# Shaping a Minibinder for Bacterial Glutathione Peroxidase

The starting design is a 78-residue minibinder that lays two helices against its target, a bacterial glutathione peroxidase.

Target: MSKKKVVVDPEVVEASGNSIHTYQAKTLLEGADKDLADYNGKVLLVVNTASKCGLTPQYKSLQELHTKYAAQGLSILGFPSNDFMKQEPGTSEEIADFCQKNYGVEFDMFEKVKVKGEGQHPIYQFLTSKDLNGVQDSNVEWNFQKYLLDKNGKLVAIFNPRVTVDSEEVIQKIEELL

Starting design: QYTLEELEKMREENKMQKKYFNKVQEENAKEYADEPKYDEETREEYEQMLRMTEQEQEDFEEKEEYYLRRIEEAKKAQ

The predicted pose of the binder on its target:
């Protein structure tokens, strides 16, 4: 039986073109292509989400983190996914309504994506493959896994689903990067 | 150093989060019972959910024990 997993803090890899900024994702409500290069200069926290998960209350701490740090350069990117126990079955409109009504989410939300297996979204291919991100391999373990990237779009840390973003370890790491 | 009032709020919040978590996991278990039981991928995900449930239950209980102890200490310090 494992305790909550600690932040993975990979050793600095020689800087290259290994950046999330070369990818695109569609926005949740309008389905518009968003070029992640628009986040250049922002610290990014990328989270796969679900509306019917025991961990769904983590939206609250995510929104609180946004409220505290957005003006300082933190951007939170939420990617709904139905990949774990089909816990995100809704349409984009239903997901957006859920997020706003229950948690007042103001950070950026994207269209539902696959985060594992066949059809895995290119952003999640980047996040999970050392060959693409230059840092480490990983698997998305469940809903609410977090990937932290620096202002250049480089992967810096991975936080497991059970790690909440109000923990001292997460806050300290974010503040180091801002 | 948390006050008695703060500790009591933290304990109540932990109880509310546990109640919500249990409700959601019960709903997910009912939905799983209605699915075809021979789908191996769905079975593996359900077993992973059960392991996570055990871990979360332990955390809720550890927090309950922690807050009860801290509340007793704060009452004795009055």
């Amino acid at each position: 039986m494992s305790k909550k997993k600690v932040v993975v803090d990979p050793e600095v890899v020689e800087a290259s073109g290994n950046s999330i900024h070369t990818y695109q994702a569609k926005t949740l409500l309008e389905g518009a292509d968003k070029d992640l290069a628009d986040y250049n200069g922002k610290v990014l926290l990328v989270v796969n989400t679900a509306s019917k998960c025991g961990l769904t209350p983590q939206y609250k701490s995510l929104q609180e983190l946004h409220t505290k740090y957005a003006a300082q350069g933190l951007s939170i990117l939420g990617f709904p996914s139905n990949d774990f126990m089909k816990q995100e079955p809704g349409t984009s409109e239903e997901i957006a309504d859920f997020c706003q009504k229950n948690y007042g989410v103001e950070f950026d939300m994207f269209e539902k994506v696959k985060v594992k297996g066949e059809g895995q979204h290119p952003i999640y291919q980047f996040l999970t493959s050392k060959d693409l991100n230059g840092v480490q391999d990983s698997n998305v373990e469940w809903n609410f896994q977090k990937y932290l990237l620096d202002k250049n779009g480089k992967l810096v840390a991975i936080f497991n689903p059970r790690v909440t973003v109000d923990s001292e370890e997460v806050i300290q790491k974010i503040e180091e990067l801002l | 150093q948390y006050t008695l009032e703060e500790l009591e709020k933290m304990r109540e919040e932990n109880k509310m989060q546990k109640k919500y978590f249990n409700k959601v996991q019960e709903e997910n278990a009912k939905e799983y019972a209605d699915e075809p039981k021979y789908d191996e991928e769905t079975r593996e995900e359900y077993e992973q959910m059960l392991r996570m449930t055990e871990q979360e239950q332990e955390d809720f209980e550890e927090k309950e024990e922690y807050y009860l102890r801290r509340i007793e200490e704060a009452k004795k310090a009055q």

On binder helix 1, Tyr20, Phe21 and Val24 cover the target's Cys53, Gly54 and Pro57, while Glu13 pairs with target Lys60. Helix 2 lies mostly along target loops bearing Met85, Trp142 and Arg162. Every structure and effect here is computed, and none has experimental confirmation.

## Trial 1

Does the binder gain or lose affinity with Glu31 to Lys and Asp34 to Glu?

Prediction: It gains affinity, and this becomes the working design.

Neither original helix 1 residue holds a steady contact. Lys31 now hydrogen-bonds to the backbone of target Lys86, while Glu34 stays free. Lysine can donate to a backbone carbonyl where glutamate cannot, a plausible explanation, though neither change is tested alone.

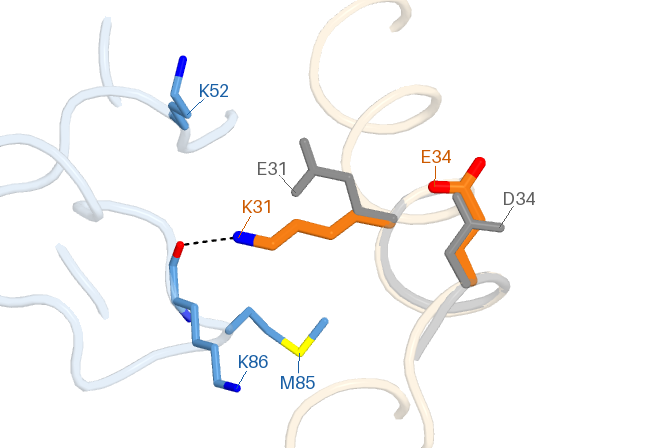
Glu31 to Lys and Asp34 to Glu, old side chains gray and new ones orange, with target Lys52, Met85 and Lys86 in blue. Only one of the repeated predictions is pictured each time, with dashes for its possible hydrogen bonds; the discussion ignores those that don't recur across predictions.

## Trial 2

Do Met49 to Val and Gln55 to Tyr leave binding unchanged?

Prediction: No, binding falls sharply, and both are dropped.

On helix 2, Met49 rests against target Met85 and Trp142, and Gln55 against target Arg162. The variant cannot be placed reliably, so its contacts are unknown. Short, branched valine may underfill the space and suit the helix poorly, but tyrosine could also contribute.

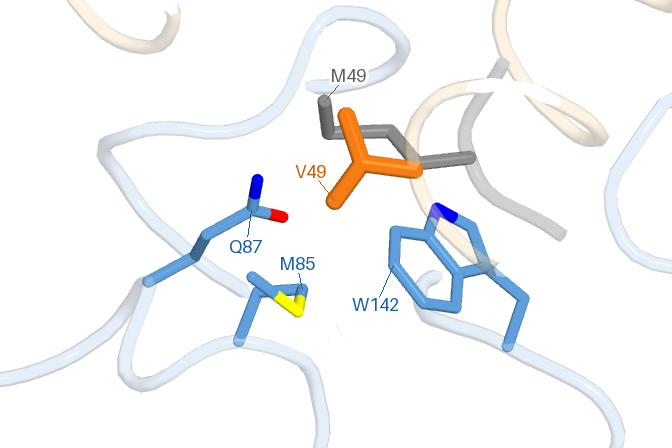
Met49 to Val, with target Met85, Gln87 and Trp142.

## Trial 3

Do Gln17 to Ile, Met49 to Leu, Met52 to Leu and Glu56 to Met reduce affinity?

Prediction: No, affinity seems to increase, and all four carry forward.

Leu49 keeps target Met85 and Trp142; Leu52 keeps target Trp142 and Arg162 but loses Leu55. Met56 gives up a salt bridge to target Arg162 while still packing there and against target Leu55. Ile17 has no steady partner, though binder Tyr20 and Phe21 add contacts. Better hydrophobic packing may outweigh the lost polar bonds, which include binder Glu45's bridge to target Lys116.

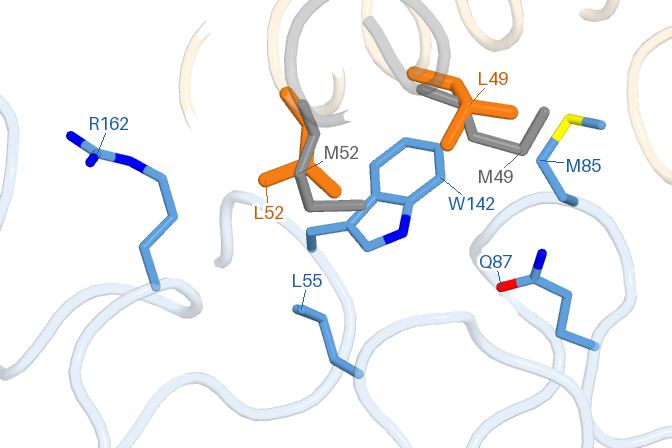
Met52 to Leu and Met49 to Leu, with target Leu55, Met85, Trp142 and Arg162.

## Trial 4

How should a variant with Tyr20 to Phe, Gln48 to Met, Met56 to Tyr and Asp59 to Asn rank against the working design?

Prediction: Far below it, so none is kept.

No trustworthy binding arrangement emerges. The changes remove Tyr20's hydroxyl, the Gln48 amide that bonds to target Glu141's backbone, and the Asp59 charge that pairs with target Arg162. Any of these losses, or the extra bulk of Tyr56, could be responsible.

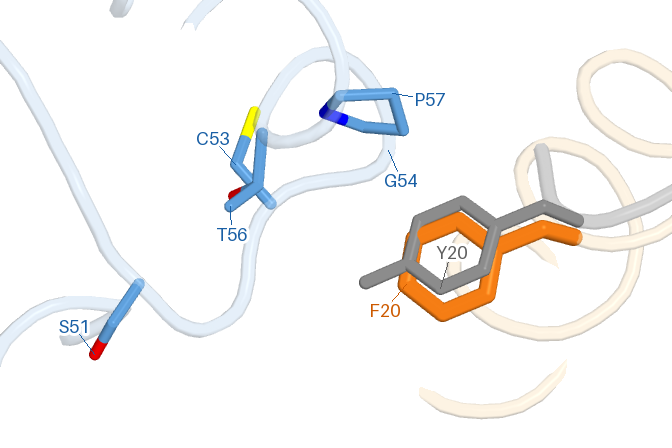
Tyr20 to Phe, with target Cys53, Gly54 and Pro57.

## Trial 5

Is affinity gained or lost with Tyr20 to Met and Gln55 to Tyr?

Prediction: Some is lost, and the working design stands.

The binder docks differently. Tyr55 trades a hydrogen bond to target Arg162 for packing across the target's Glu141, Trp142, Pro161 and Arg162, while Met20 loses tyrosine's hold on target Gly54 and Pro57. New packing on one helix apparently fails to repay losses on the other.

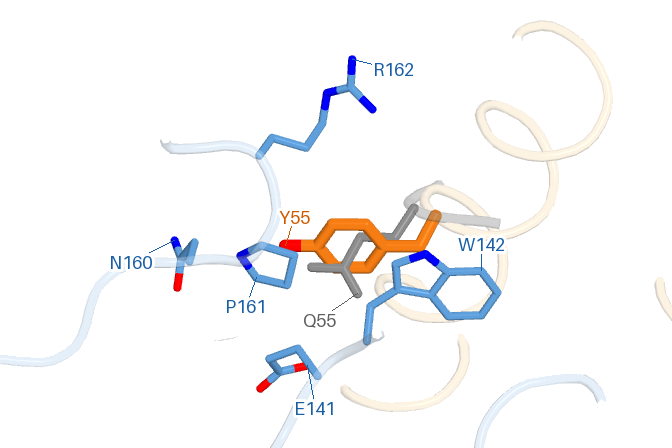
Gln55 to Tyr, with the old binder overlaid on the new pose beside target Glu141, Trp142, Pro161 and Arg162.

## Trial 6

Does binding stay the same after Asn28 to Tyr, Glu40 to Pro and Lys76 to Ala?

Prediction: No, binding goes up, and all three join the working design.

On helix 1, Asn28 touches target Met85; the larger Tyr28 reaches target Gln87 too. Pro40 and Ala76, like their predecessors, lack steady contacts. Binder Glu45 regains its bridge to target Lys116, although helix 2 sheds some packing. The ring's wider coverage is a possible cause, but is not isolated.

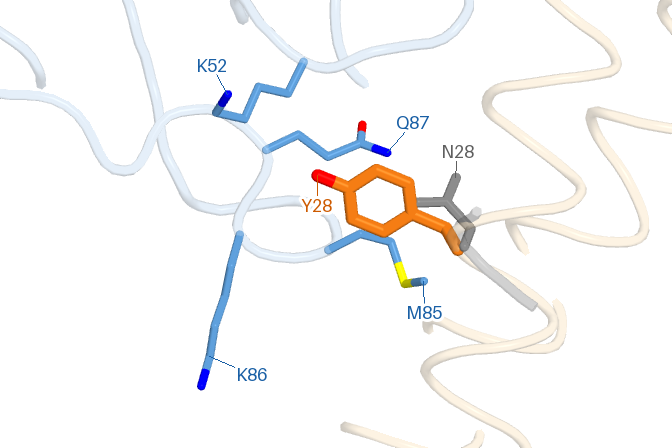
Asn28 to Tyr, with target Met85, Lys86 and Gln87.

## Trial 7

Do Tyr28 to Gly, Pro36 to Ala and Glu45 to Leu weaken binding?

Prediction: Yes, affinity seems to drop steeply, and the set is discarded.

The binder sits differently. Gly28 has no side chain to cover target Met85 and Gln87, and Leu45 keeps none of glutamate's contacts with target Met85 and Lys116. Position 36 remains off the interface. Glycine may also loosen helix 1, but this trial alone cannot separate the causes.

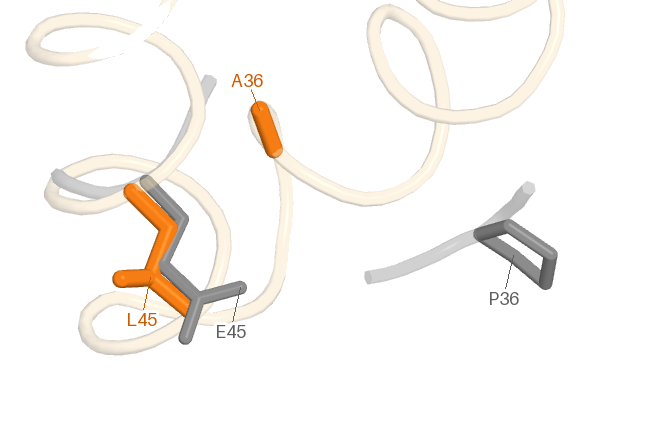
Glu45 to Leu and Pro36 to Ala, with the old binder overlaid on the new pose.

## Trial 8

Where do Arg51 to Phe and Asp59 to Tyr place the binder relative to the working design?

Prediction: Far below it, and neither stays.

On helix 2, Arg51 only grazes target Met1, whereas Asp59 forms a salt bridge with target Arg162. The variant's placement is uncertain, but losing that charge pair seems the likelier cause.

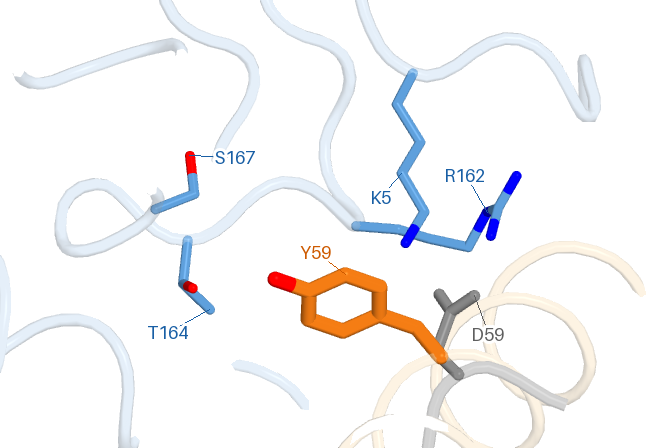
Asp59 to Tyr, overlaid on the earlier pose beside target Arg162 and Thr164.

## Trial 9

Do Phe21 to Leu and Val24 to Leu raise or lower affinity?

Prediction: They lower it greatly and are set aside.

Phe21 covers target Gly54 and Leu55, and Val24 covers target Cys53 and Gly54. The variant finds no convincing fit. Glycine allows a very close approach, so shape probably matters here as well as hydrophobicity.

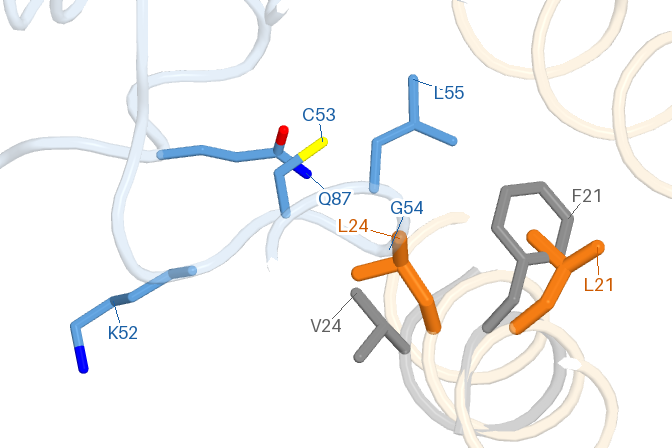
Val24 to Leu and Phe21 to Leu, overlaid on the earlier pose beside target Cys53, Gly54 and Leu55.

## Trial 10

Is binding unaffected by Glu13 to Asp, Ile17 to Tyr, Gln48 to Ile and Gln55 to Trp?

Prediction: No, binding goes down, and the working design remains.

Asp13 keeps the bridge to target Lys60 but nears target Glu64, a like charge. Tyr17 reaches target Lys60 and Ser61, Ile48 stays on target Trp142, and Trp55 adds the target's N-terminus. The binder shifts, and Tyr20, Phe21 and Val24 each lose a contact at target Cys53 or Gly54, which may cost more than the new contacts supply.

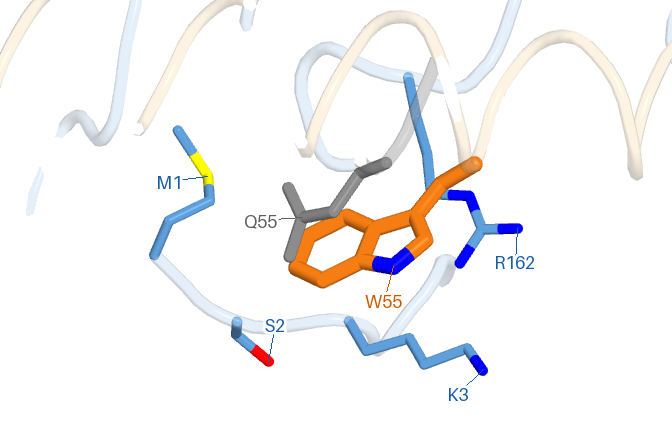
Gln55 to Trp, with target Met1, Ser2, Lys3 and Arg162.

## Trial 11

Do Val24 to Phe and Glu45 to Lys reduce affinity?

Prediction: Yes, apparently by a lot, so both are left behind.

With no dependable structure for the complex, we reason from the old contacts. Phenylalanine may crowd target Cys53 and Gly54, and lysine puts a positive charge where glutamate pairs with target Lys116.

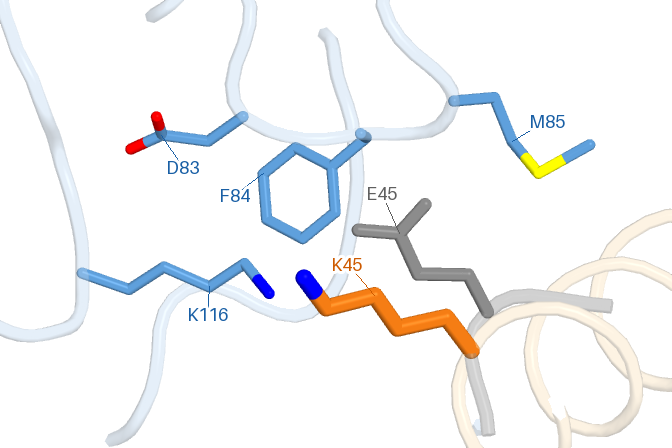
Glu45 to Lys, overlaid on the earlier pose beside target Phe84, Met85 and Lys116.

## Trial 12

How does a variant with Lys37 to Gln and Arg51 to Tyr rank against the working design?

Prediction: About level, and it is not adopted.

Position 37 has no steady contact either way. Tyr51 settles against target Met1, which arginine only brushes. Chain ends are often mobile, so packing there may be worth little.

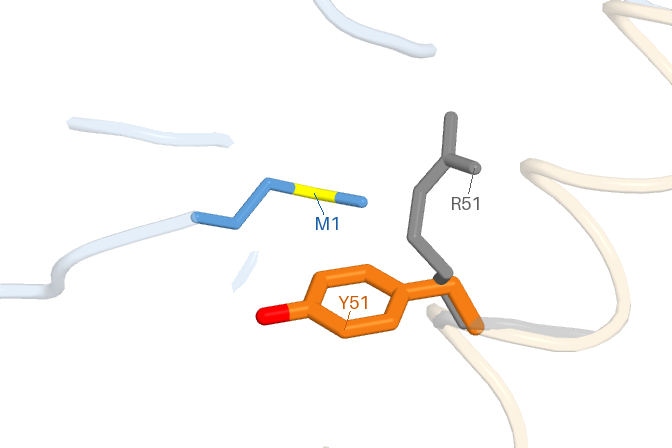
Arg51 to Tyr, with target Met1.

## Trial 13

Does the binder gain or lose affinity with just Pro36 to Ala and Glu45 to Leu?

Prediction: It gains affinity, and both are kept.

Leu45 exchanges the bridge to target Lys116 and a hydrogen bond to target Met85's backbone for packing against target Phe84 and Met85, a patch that plausibly suits leucine. Ala36 makes no steady contact but may regularize helix 1. Binder Tyr28 slips off target Met85. Trial 7 differs only by Tyr28 to Gly, which therefore accounts for the predicted loss there.

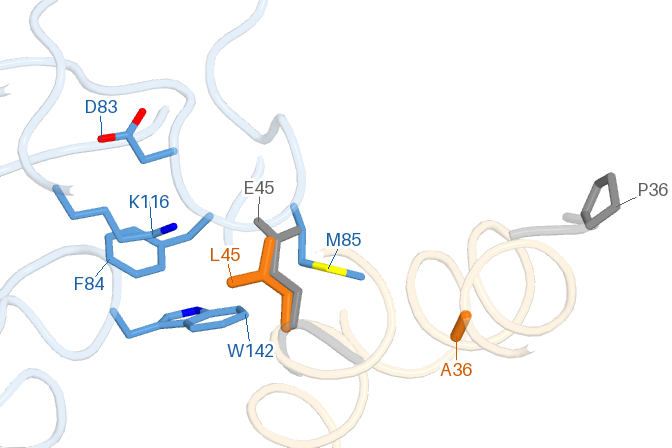
Glu45 to Leu and Pro36 to Ala, with target Phe84, Met85 and Lys116.

## Trial 14

Do Glu13 to Lys, Val24 to Leu and Gln25 to Ala leave binding unchanged?

Prediction: No, binding falls heavily, and none carries forward.

The variant has no reliable placement. Lys13 may repel target Lys60, glutamate's former partner, and Leu24 may crowd target Cys53 and Gly54; Gln25 has little contact to lose. Every enlargement of Val24 fares badly, though always alongside other changes.

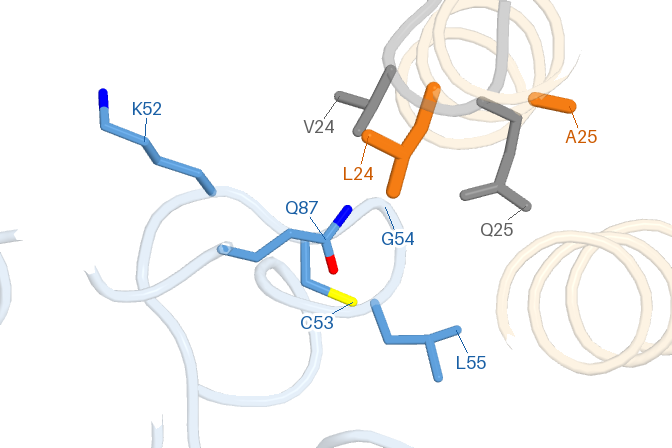
Val24 to Leu and Gln25 to Ala, overlaid on the earlier pose beside target Cys53 and Gly54.

## Trial 15

Do Leu45 to Met and Leu49 to Gln lower affinity?

Prediction: Yes, it seems to fall a long way, so both leucines stay.

Met45 still meets target Phe84 and Met85, Gln49 still meets target Trp142, and binder Tyr28 regains target Met85. The contacts do not explain the loss. One possibility is the cost of burying a polar amide at position 49.

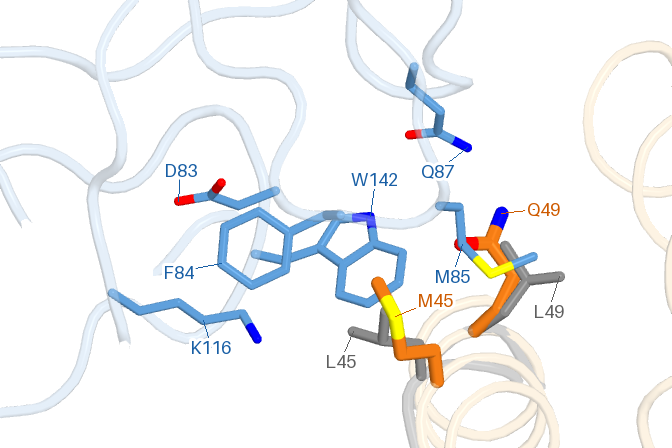
Leu45 to Met and Leu49 to Gln, with target Phe84, Met85 and Trp142.

## Trial 16

Where does a variant with Tyr20 to Phe, Tyr32 to Gln and Leu52 to Lys rank?

Prediction: Far below the working design, which is retained.

Beforehand, Tyr20 covers target Gly54 and Pro57, Tyr32 meets target Met85, and Leu52 nestles among target Leu55, Trp142 and Arg162. Afterwards, no clear docking emerges. Burying lysine beside arginine is probably costly, though either tyrosine's loss could matter too.

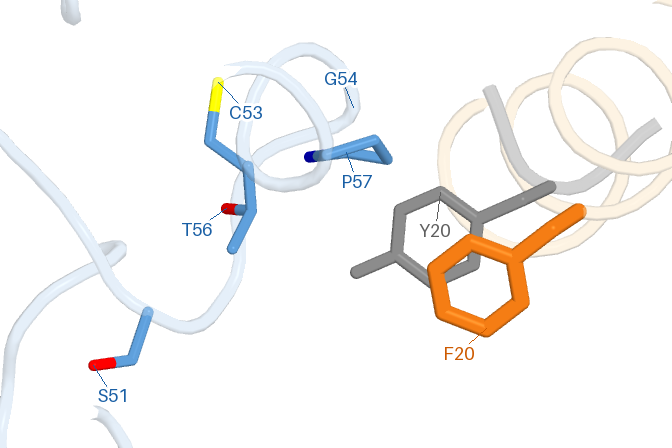
Tyr20 to Phe, overlaid on the earlier pose beside target Gly54 and Pro57.

## What the target wants

The best design comes from trial 13, includes the changes from trials 1, 3 and 6, and is predicted to bind far better than the start, with a confidently modelled interface.

Final design: QYTLEELEKMREENKMIKKYFNKVQEEYAKKYAEEAKYDPETRELYEQLLRLTEQMQEDFEEKEEYYLRRIEEAKAAQ

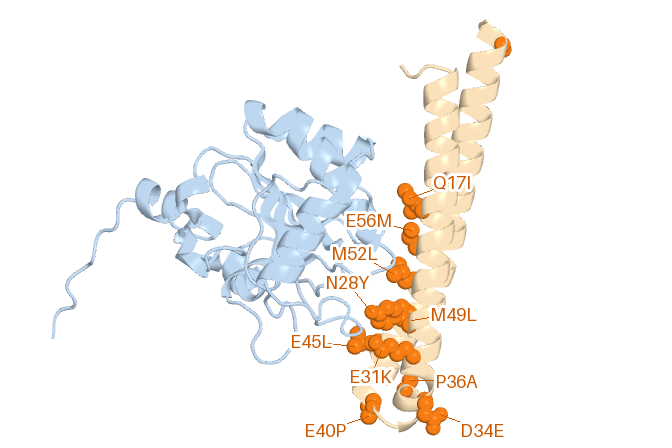
The final complex, target pale blue and binder pale orange, with side chains that differ from the start as orange spheres.

On helix 1, the predictions favor aromatic Tyr20 and Phe21 and compact Val24 over the target's Cys53 to Pro57 stretch, with Tyr28 and Tyr32 against target Gln87 and Met85. On helix 2, they favor a hydrophobic stripe of Leu45, Leu49, Leu52 and Met56 across target Phe84, Met85, Trp142, Leu55 and Arg162. Acidic Glu13 and Asp59 pair with target Lys60 and Arg162, and Gln48 bonds to target Glu141's backbone.

The predictions disfavor glycine at binder position 28. Less certainly, because the changes come in groups, they disfavor replacing Tyr20, enlarging Val24, large rings at 55, polar side chains at 49 or 52, and removing the charge pairs at 13 or 59. Extra contacts at the edge seem no substitute for a snug central fit.